The target is a DUF3806 domain-containing protein from the bacterium Pseudoduganella; DUF marks a domain of unknown function. The binder is a nanobody, a single antibody domain that meets its target mainly through three loops, CDR1, CDR2 and CDR3. Every structure and every binding effect described here is computed from predicted models; none has been measured.

Target sequence: MPDFRELPADLVQDVAEYSRLGADFLQLDLDERPKAIIEAITAFIRKLKEEGGTLEEEQIIGIGALIGQQYVRRFGWHWAMVNFDEDGDDDNYFACVLPADNSLSNNPIHWVRETLKNPHSTNILLNFNMVESGVRPTVPNQAMGFY

Starting nanobody sequence: QVQLQESGGGLVQAGGSLRLSCAASGGKLKPYAMAWFRQAPGKAREFAAGIRWRSGSTDYEDSVKGRFTISRDNAKNTMYLQMNSLKPEDTAVYYCAAILFYLGYTIRSEDYYNYWGKGTQVTVSS

Co-folded model of the target and the binder:
């Protein structure tokens, strides 16, 4: 059973700065429509994978924060710290975006970090479109992930 | 990419003091946290002291509390470790480390640290 905690106050400020860094890396306008930003990120990642490219840690963090902010902007989702470890005393928390009932989770920094390693990883635009369509689990606090 | 450079190590007699410095360069983000880890001969590397960069909040391993003081100069992107009342058991290689984006409650686990310096030797003679 996942455990949820508020994002620390200093990390809330940092997420906004990271999102700006992500937009700067990709030469994107932060005021662009959320779906257009997700489309641009998807295209960038697809091209990067085709070229066998890699990302530096700052790029991973920036692009991941930028993705997460589009879920906040478009769907009213919120950031939270989530521990998915149900069996142990573990303080391993991930910064995720979730709907108000915490039924779903998106760990966008992790997705960016891992997507270059997995040719079959879920396309973030597909995930965004599925949320937009209204298809989602009805089980509160499950934090079901799509990665 | 972030680079960390330690300085200030050396040989000192027991009861003496040293001040270690760690300069961070090469990154666009300020770190979430920075810390000193140390590795004594034949032992595992262990947390000594850490500081969260924005808040300035600190954490210390019990054996160094009251003797070591961690601080930072945000303008210079430099972390310091003031080590007073040094003991022979403080002899170790001291490593500067940084967390760029942190995901848990503790800054004590080395597994969370993205960047590491090469280390600086501190030797405390009896």
């Amino acid at each position: 059973m996942p455990d949820f905690r508020e994002l620390p106050a200093d990390l809330v400020q940092d997420v906004a700065e990271y999102s700006r860094l992500g937009a700067d890396f990709l030469q994107l306008d932060l005021d662009e429509r959320p779906k257009a930003i997700i489309e641009a990120i998807t295209a960038f990642i697809r091209k990067l994978k085709e070229e066998g490219g890699t990302l530096e840690e700052e790029q991973i963090i920036g692009i991941g924060a930028l993705i997460g902010q589009q879920y906040v902007r478009r769907f009213g989702w919120h950031w939270a710290m989530v521990n998915f470890d149900e069996d142990g005393d573990d303080d391993n928390y991930f910064a995720c975006v979730l709907p108000a009932d915490n039924s779903l989770s998106n760990n966008p920094i992790h997705w960016v970090r891992e997507t270059l390693k997995n040719p079959h990883s879920t396309n973030i635009l597909l995930n965004f479109n599925m949320v937009e369509s209204g298809v989602r689990p009805t089980v509160p606090n499950q934090a079901m992930g799509f990665y | 990419q972030v680079q960390l450079q330690e300085s200030g190590g050396g040989l000192v007699q027991a009861g003496g003091s040293l001040r270690l410095s760690c300069a961070a360069s090469g990154g666009k983000l300020k770190p979430y946290a920075m810390a000193w880890f140390r590795q004594a001969p034949g032992k595992a590397r262990e947390f000594a002291a850490g500081i969260r960069w924005r808040s300035g909040s600190t954490d210390y391993e019990d054996s160094v509390k009251g003797r070591f003081t961690i601080s930072r100069d945000n303008a210079k992107n430099t972390m310091y470790l003031q080590m007073n009342s040094l003991k022979p058991e403080d002899t170790a290689v001291y490593y500067c480390a940084a967390i760029l984006f942190y995901l848990g409650y503790t800054i004590r686990s080395e597994d969370y640290y993205n960047y590491w310096g090469k280390g600086t030797q501190v030797t405390v003679s009896s």

Residues are numbered sequentially along each chain. The site on the target combines two kinds of surface. Helices supply nonpolar and aromatic residues such as Leu11, Val15, Tyr18, Leu21, Ile61 and Ile109, alongside the acids Asp10, Asp14, Glu17, Glu57 and Glu58. Nearby strands and loops add Arg5, Pro8, Met81, Asp90, Asp91, Tyr93, Phe94 and Ala95. In each round below, the mutated residues belong to the nanobody and the residues they touch belong to the target.

Round one makes two CDR3 mutations in the starting design, L100H and Y112Q. The model does not place this nanobody reliably on the target, so the old contacts of Leu100 and Tyr112 are unknown. The pair is computed to be neutral, and the start remains the best design so far. The placement stays unreliable, so contacts cannot explain the result.

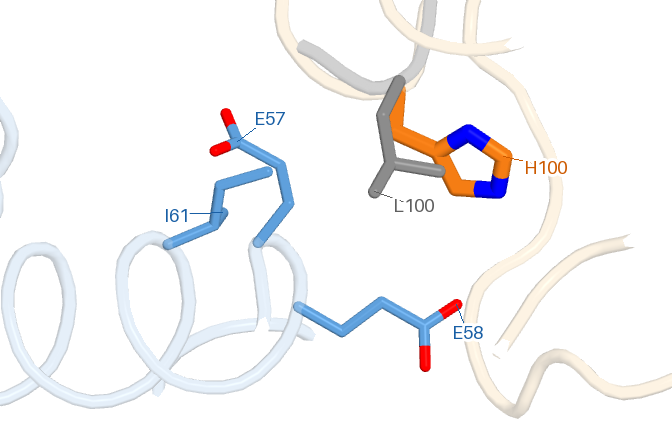
L100H, with the old side chain in gray, the new one in orange and the target's Glu57, Glu58 and Ile61 in blue. Each close-up shows one of several predicted models, with close polar atoms joined by dashes; the text goes by what most predictions agree on, which may be fewer bonds.

Round two returns to the start and makes one CDR3 mutation, L103R. What Leu103 touches is again unknown. The change is predicted to boost binding, and L103R is carried forward. Arg103 now lightly meets Tyr93. That small contact hardly accounts for the gain, so the cause stays open.

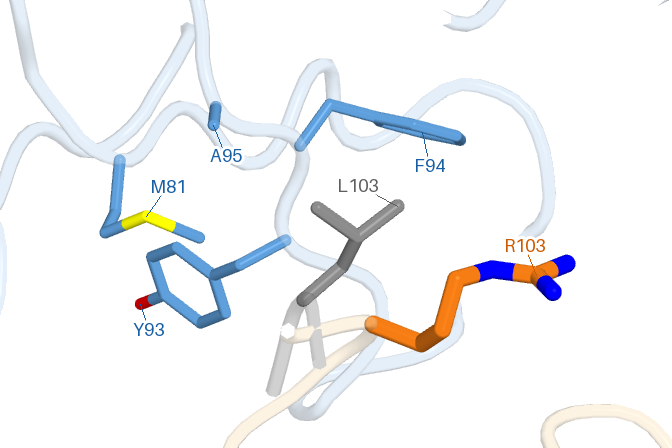
L103R near the target's Met81, Tyr93, Phe94 and Ala95.

Round three makes F101Y and T106N, both in CDR3. Phe101 is buried among Leu11, Tyr18, Ile61, Ala95 and Ile109, while Thr106 only grazes Asp91. Together the mutations are predicted to be harmless but no improvement, so neither is kept. Tyr101 still rests against Tyr18, Ile61 and Ile109, and Asn106 still grazes Asp91. Tyrosine probably serves here because it keeps the aromatic ring.

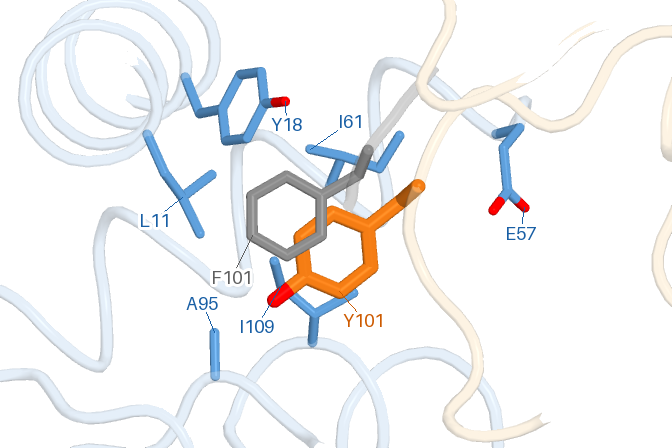
F101Y among the target's Leu11, Tyr18, Glu57, Ile61, Ala95 and Ile109.

Round four tests Y105Q in CDR3. Tyr105 lies against Arg5 and Tyr93. By the score, the mutant is neither superior nor inferior to the best design so far, which stands. Gln105 leans on Asp91 instead, so a polar side chain seems to find a substitute contact at this edge of the site.

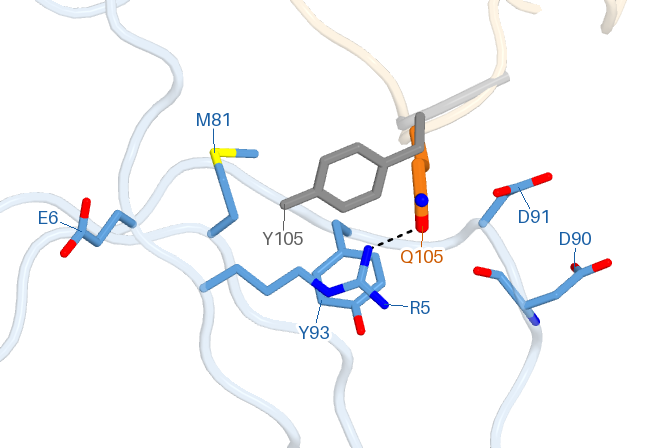
Y105Q near the target's Arg5, Glu6, Met81, Asp90, Asp91 and Tyr93.

Round five turns to CDR2 with R54K. Arg54 rests on Asp10 and forms a salt bridge with Asp14. The swap is computed to be neither favorable nor unfavorable, and Arg54 stays. Lys54 keeps both interactions, as expected when one positive side chain replaces another.

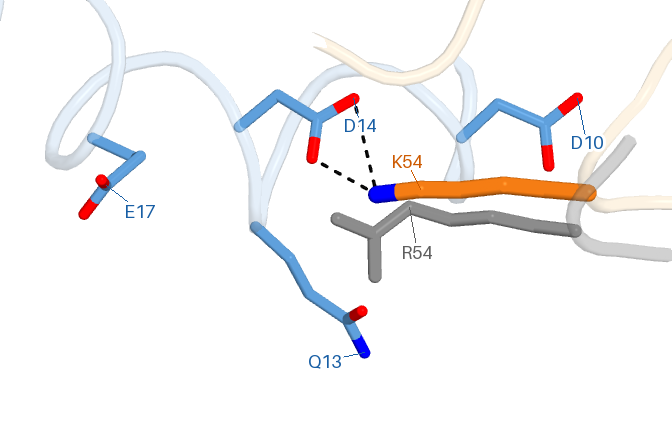
R54K beside the target's Asp10, Gln13, Asp14 and Glu17.

Round six combines G27R in CDR1 with F101V and Y112S in CDR3. Gly27 brushes Glu58, Phe101 fills its nonpolar pocket, and Tyr112 brushes Asp91 and Asn92. The trio is predicted to be very harmful and is dropped. The model no longer places the nanobody reliably. Valine's smaller side chain may fill the pocket poorly, but the three effects cannot be separated.

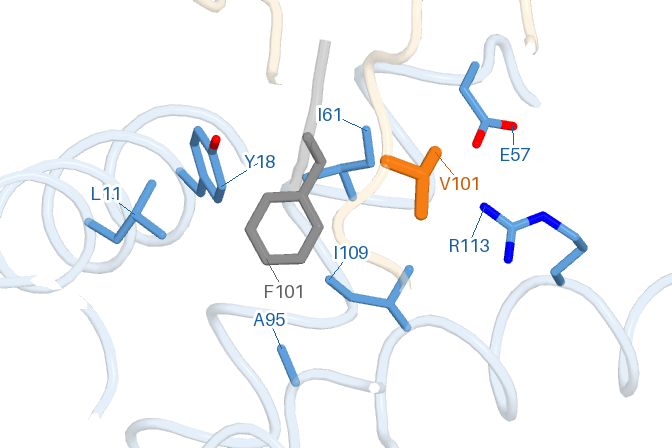
F101V near the target's Leu11, Tyr18, Glu57, Ile61, Ala95, Ile109 and Arg113.

Round seven pairs R54V with Y112T. Arg54 holds its salt bridge with Asp14, and Tyr112 brushes Asp91 and Asn92. Predicted binding is essentially unchanged, so the best design so far stands. Val54 still rests on Asp10 but loses the salt bridge, and Thr112 makes no lasting contact. Tyr102 gains hydrogen bonds to the backbones of Asp91 and Tyr93, which may offset some of the loss.

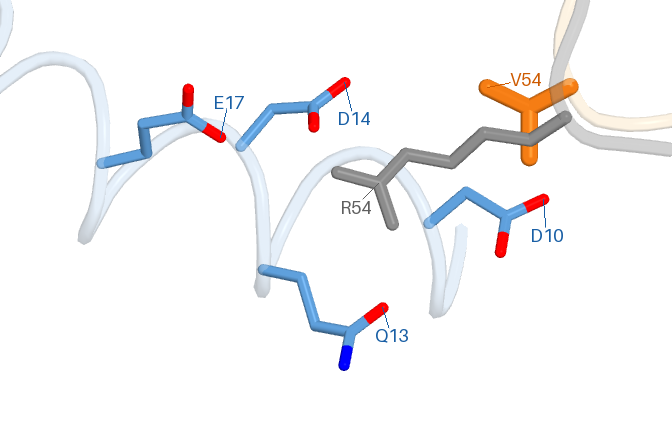
R54V beside the target's Asp10, Gln13, Asp14 and Glu17.

Round eight joins F101Y with Y105N. Phe101 sits in its pocket, and Tyr105 lies against Arg5 and Tyr93. The pair is predicted to be harmless, without a gain, and is not carried forward. Tyr101 again keeps Tyr18, Ile61 and Ile109, while Asn105 only skims Asp90 and Asp91. Leu100 also settles against Glu58. The retained aromatic ring may again be what matters most.

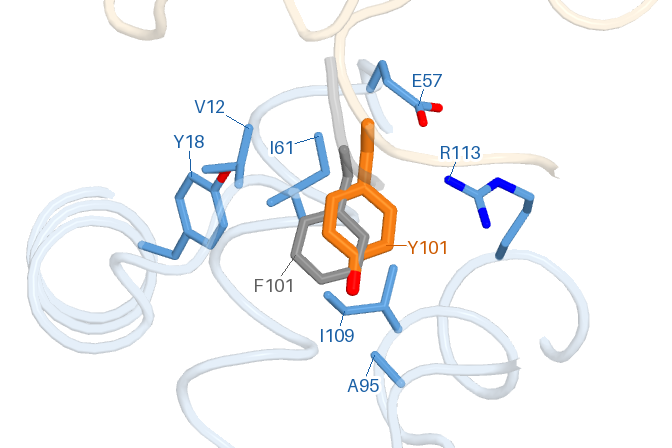
F101Y near the target's Val12, Tyr18, Glu57, Ile61, Ala95, Ile109 and Arg113.

Round nine pairs L29Y in CDR1 with R103I in CDR3. Leu29 nestles against Tyr18, Leu21, Glu58 and Ile61, and its backbone hydrogen-bonds to Glu58; Arg103 lightly meets Tyr93. The double mutant is inferior by the score, and both changes are discarded. Its placement becomes unreliable. Tyrosine may be too bulky for leucine's place, though R103I could share the blame.

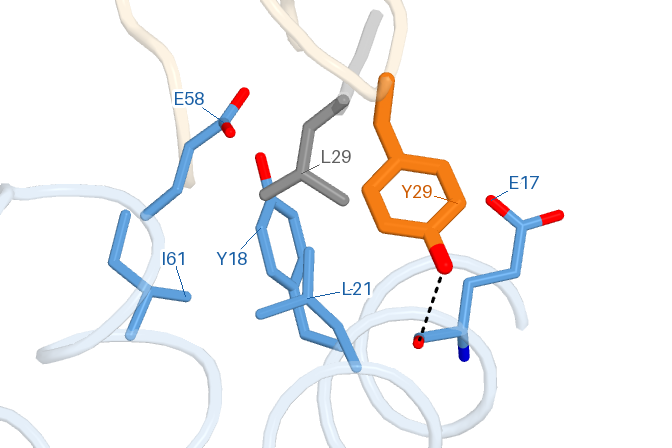
L29Y near the target's Glu17, Tyr18, Leu21, Glu58 and Ile61.

Round ten makes T58A in CDR2 with R103Q and Y105L in CDR3. Thr58 has no lasting contact, Arg103 lightly meets Tyr93, and Tyr105 lies against Arg5 and Tyr93. The combination is computed to make no real difference, so the best design so far stays. Ala58 remains without contact, Gln103 skims Asn92, Tyr93 and Phe94, and Leu105 keeps both of tyrosine's partners. Those similar contacts fit the flat result.

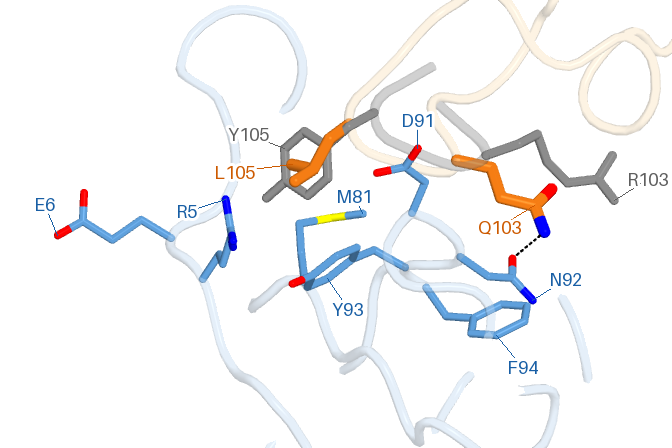
Y105L and R103Q near the target's Arg5, Glu6, Met81, Asp91, Asn92, Tyr93 and Phe94.

Round eleven makes F101R alone. Phe101 occupies the pocket of Leu11, Tyr18, Ile61, Ala95 and Ile109. The mutation is predicted to diminish binding, and Phe101 is retained. No reliable placement remains. A charged side chain is probably costly to bury among mostly nonpolar neighbors.

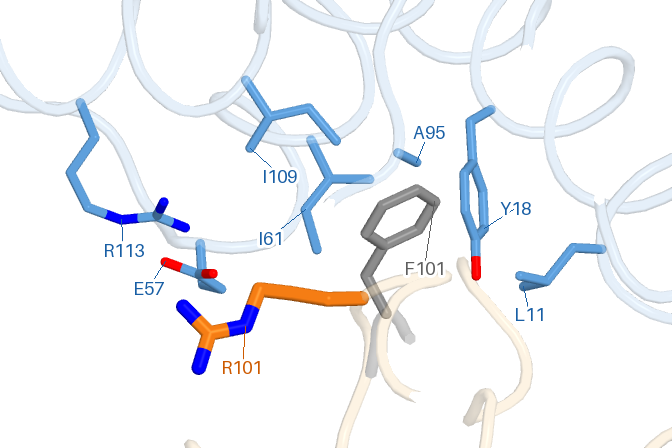
F101R near the target's Leu11, Tyr18, Glu57, Ile61, Ala95, Ile109 and Arg113.

Round twelve combines R54D with F101Y. Arg54 rests on Asp10 and pairs with Asp14, and Phe101 fills its pocket. The outcome is computed to be neutral, and neither mutation is kept. Asp54 puts a negative charge close to Asp10 and Asp14, while Tyr101 keeps Tyr18, Ile61 and Ile109. Lys30 now forms a salt bridge with Asp14, which may offset some of the repulsion.

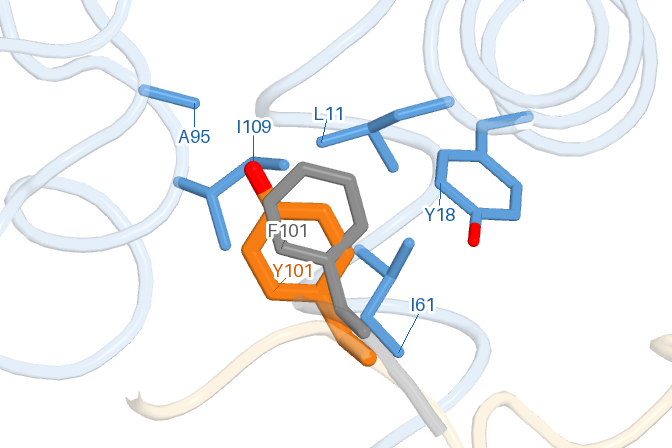
F101Y near the target's Leu11, Tyr18, Ile61, Ala95 and Ile109.

Round thirteen makes Y102L and Y112H in CDR3. Tyr102 lies against Pro8, Leu11 and Met81, and Tyr112 brushes Asp91 and Asn92. The pair is predicted to be helpful, and both mutations join L103R in the best design so far. Leu102 keeps all its partners, and His112 still brushes Asp91. Arg103 gains a hydrogen bond to Asn92 and contact with Phe94. These additions may contribute, but the two mutations' shares are unknown.

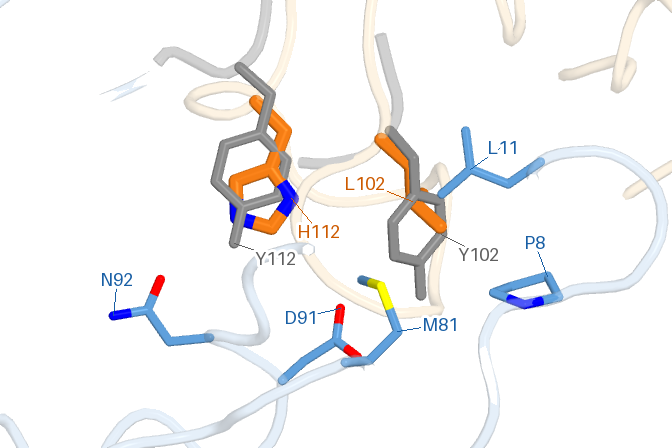
Y102L and Y112H near the target's Pro8, Leu11, Met81, Asp91 and Asn92.

Round fourteen makes K30T in CDR1, W53M in CDR2 and Y105L in CDR3. Lys30 grazes Tyr18, and Trp53 has no lasting contact. Tyr105 now touches Arg5, Pro8, Met81 and Tyr93, with hydrogen bonds to Glu6 and Asp91. The trio is computed to be strongly favorable and is carried forward whole. Leu105 keeps Arg5, Met81 and Tyr93 and adds Asp90, while Thr30 and Met53 make no lasting contact. Leucine suits nonpolar Met81, but the contacts do not explain so large a gain.

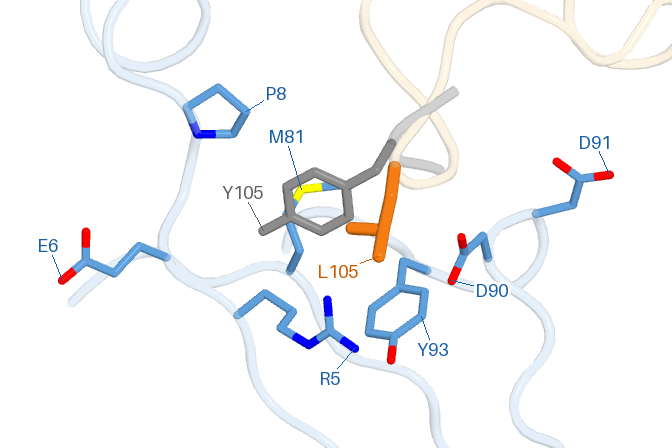
Y105L near the target's Arg5, Glu6, Pro8, Met81, Asp90, Asp91 and Tyr93.

Round fifteen makes Y32T in CDR1, R54S in CDR2 and Y115L in CDR3. Tyr32 hydrogen-bonds to Asp10 and rests on it and Leu11; Arg54 forms salt bridges with Asp14 and Glu17; Tyr115 grazes Glu57. The trio is far inferior by the score and is rejected. Thr32 keeps Leu11 and bonds to Tyr18, Ser54 keeps only a hydrogen bond to Asp14, and Leu115 makes no lasting contact. Losing Arg54's positive charge beside these acids may contribute, but the trio leaves each share unresolved.

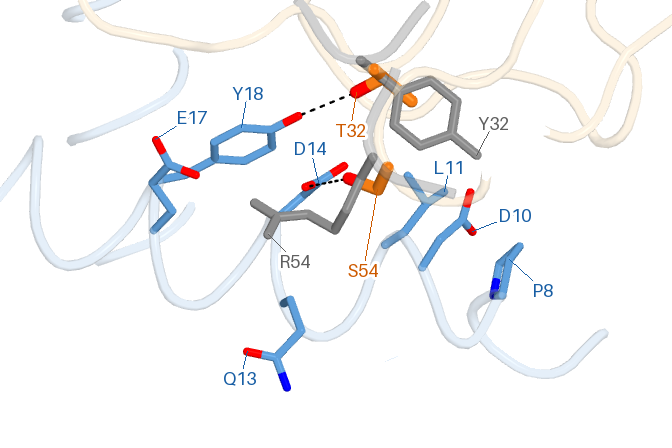
Y32T and R54S near the target's Pro8, Asp10, Leu11, Gln13, Asp14, Glu17 and Tyr18.

The best design overall is therefore the one from round fourteen, carrying L103R, Y102L, Y112H, K30T, W53M and Y105L. It is predicted to bind far better than the start, and the model places it with confidence.

Final nanobody sequence: QVQLQESGGGLVQAGGSLRLSCAASGGKLTPYAMAWFRQAPGKAREFAAGIRMRSGSTDYEDSVKGRFTISRDNAKNTMYLQMNSLKPEDTAVYYCAAILFLRGLTIRSEDHYNYWGKGTQVTVSS

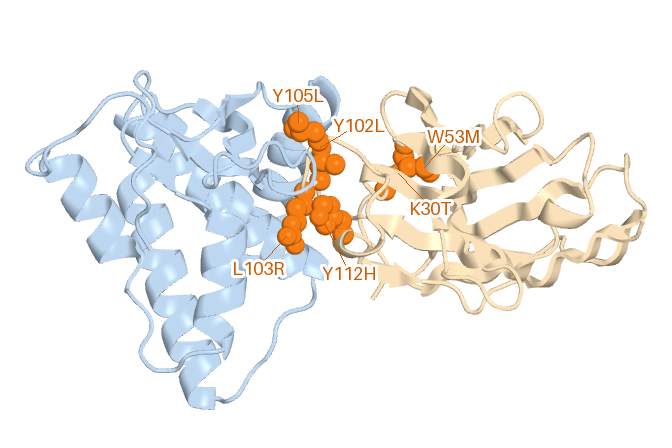
The whole final complex, with the target in pale blue, the nanobody in pale orange and the side chains that differ from the start as orange spheres.

For this target, the predictions favor an aromatic side chain at position 101, deep among Leu11, Val15, Tyr18, Ile61, Ala95 and Ile109. Phenylalanine is kept throughout, tyrosine is tolerated in every combination tried, and arginine alone is harmful. Valine appears only in a failed trio, so its own effect is uncertain.

Around that anchor, the modelled interface uses leucine at 29, 100, 102 and 105. Position 105 is forgiving, since glutamine alone is neutral, and leucine's benefit there is not isolated. Tyrosine at 29 is a risk, though it was tried only alongside R103I. At 103, arginine is the one clearly supported gain over leucine.

Facing Asp10, Asp14 and Glu17, a positive residue at 54 makes chemical sense, and lysine can stand in for arginine. Valine and aspartate were also tolerated there in pairs, so the charge is not proven essential. Tyr32 and His112 add polar contacts to Asp10 and Asp91, but their separate value is untested. The predictions most clearly advise against placing a charge in the pocket at 101, and they urge caution about changing several contact residues at once.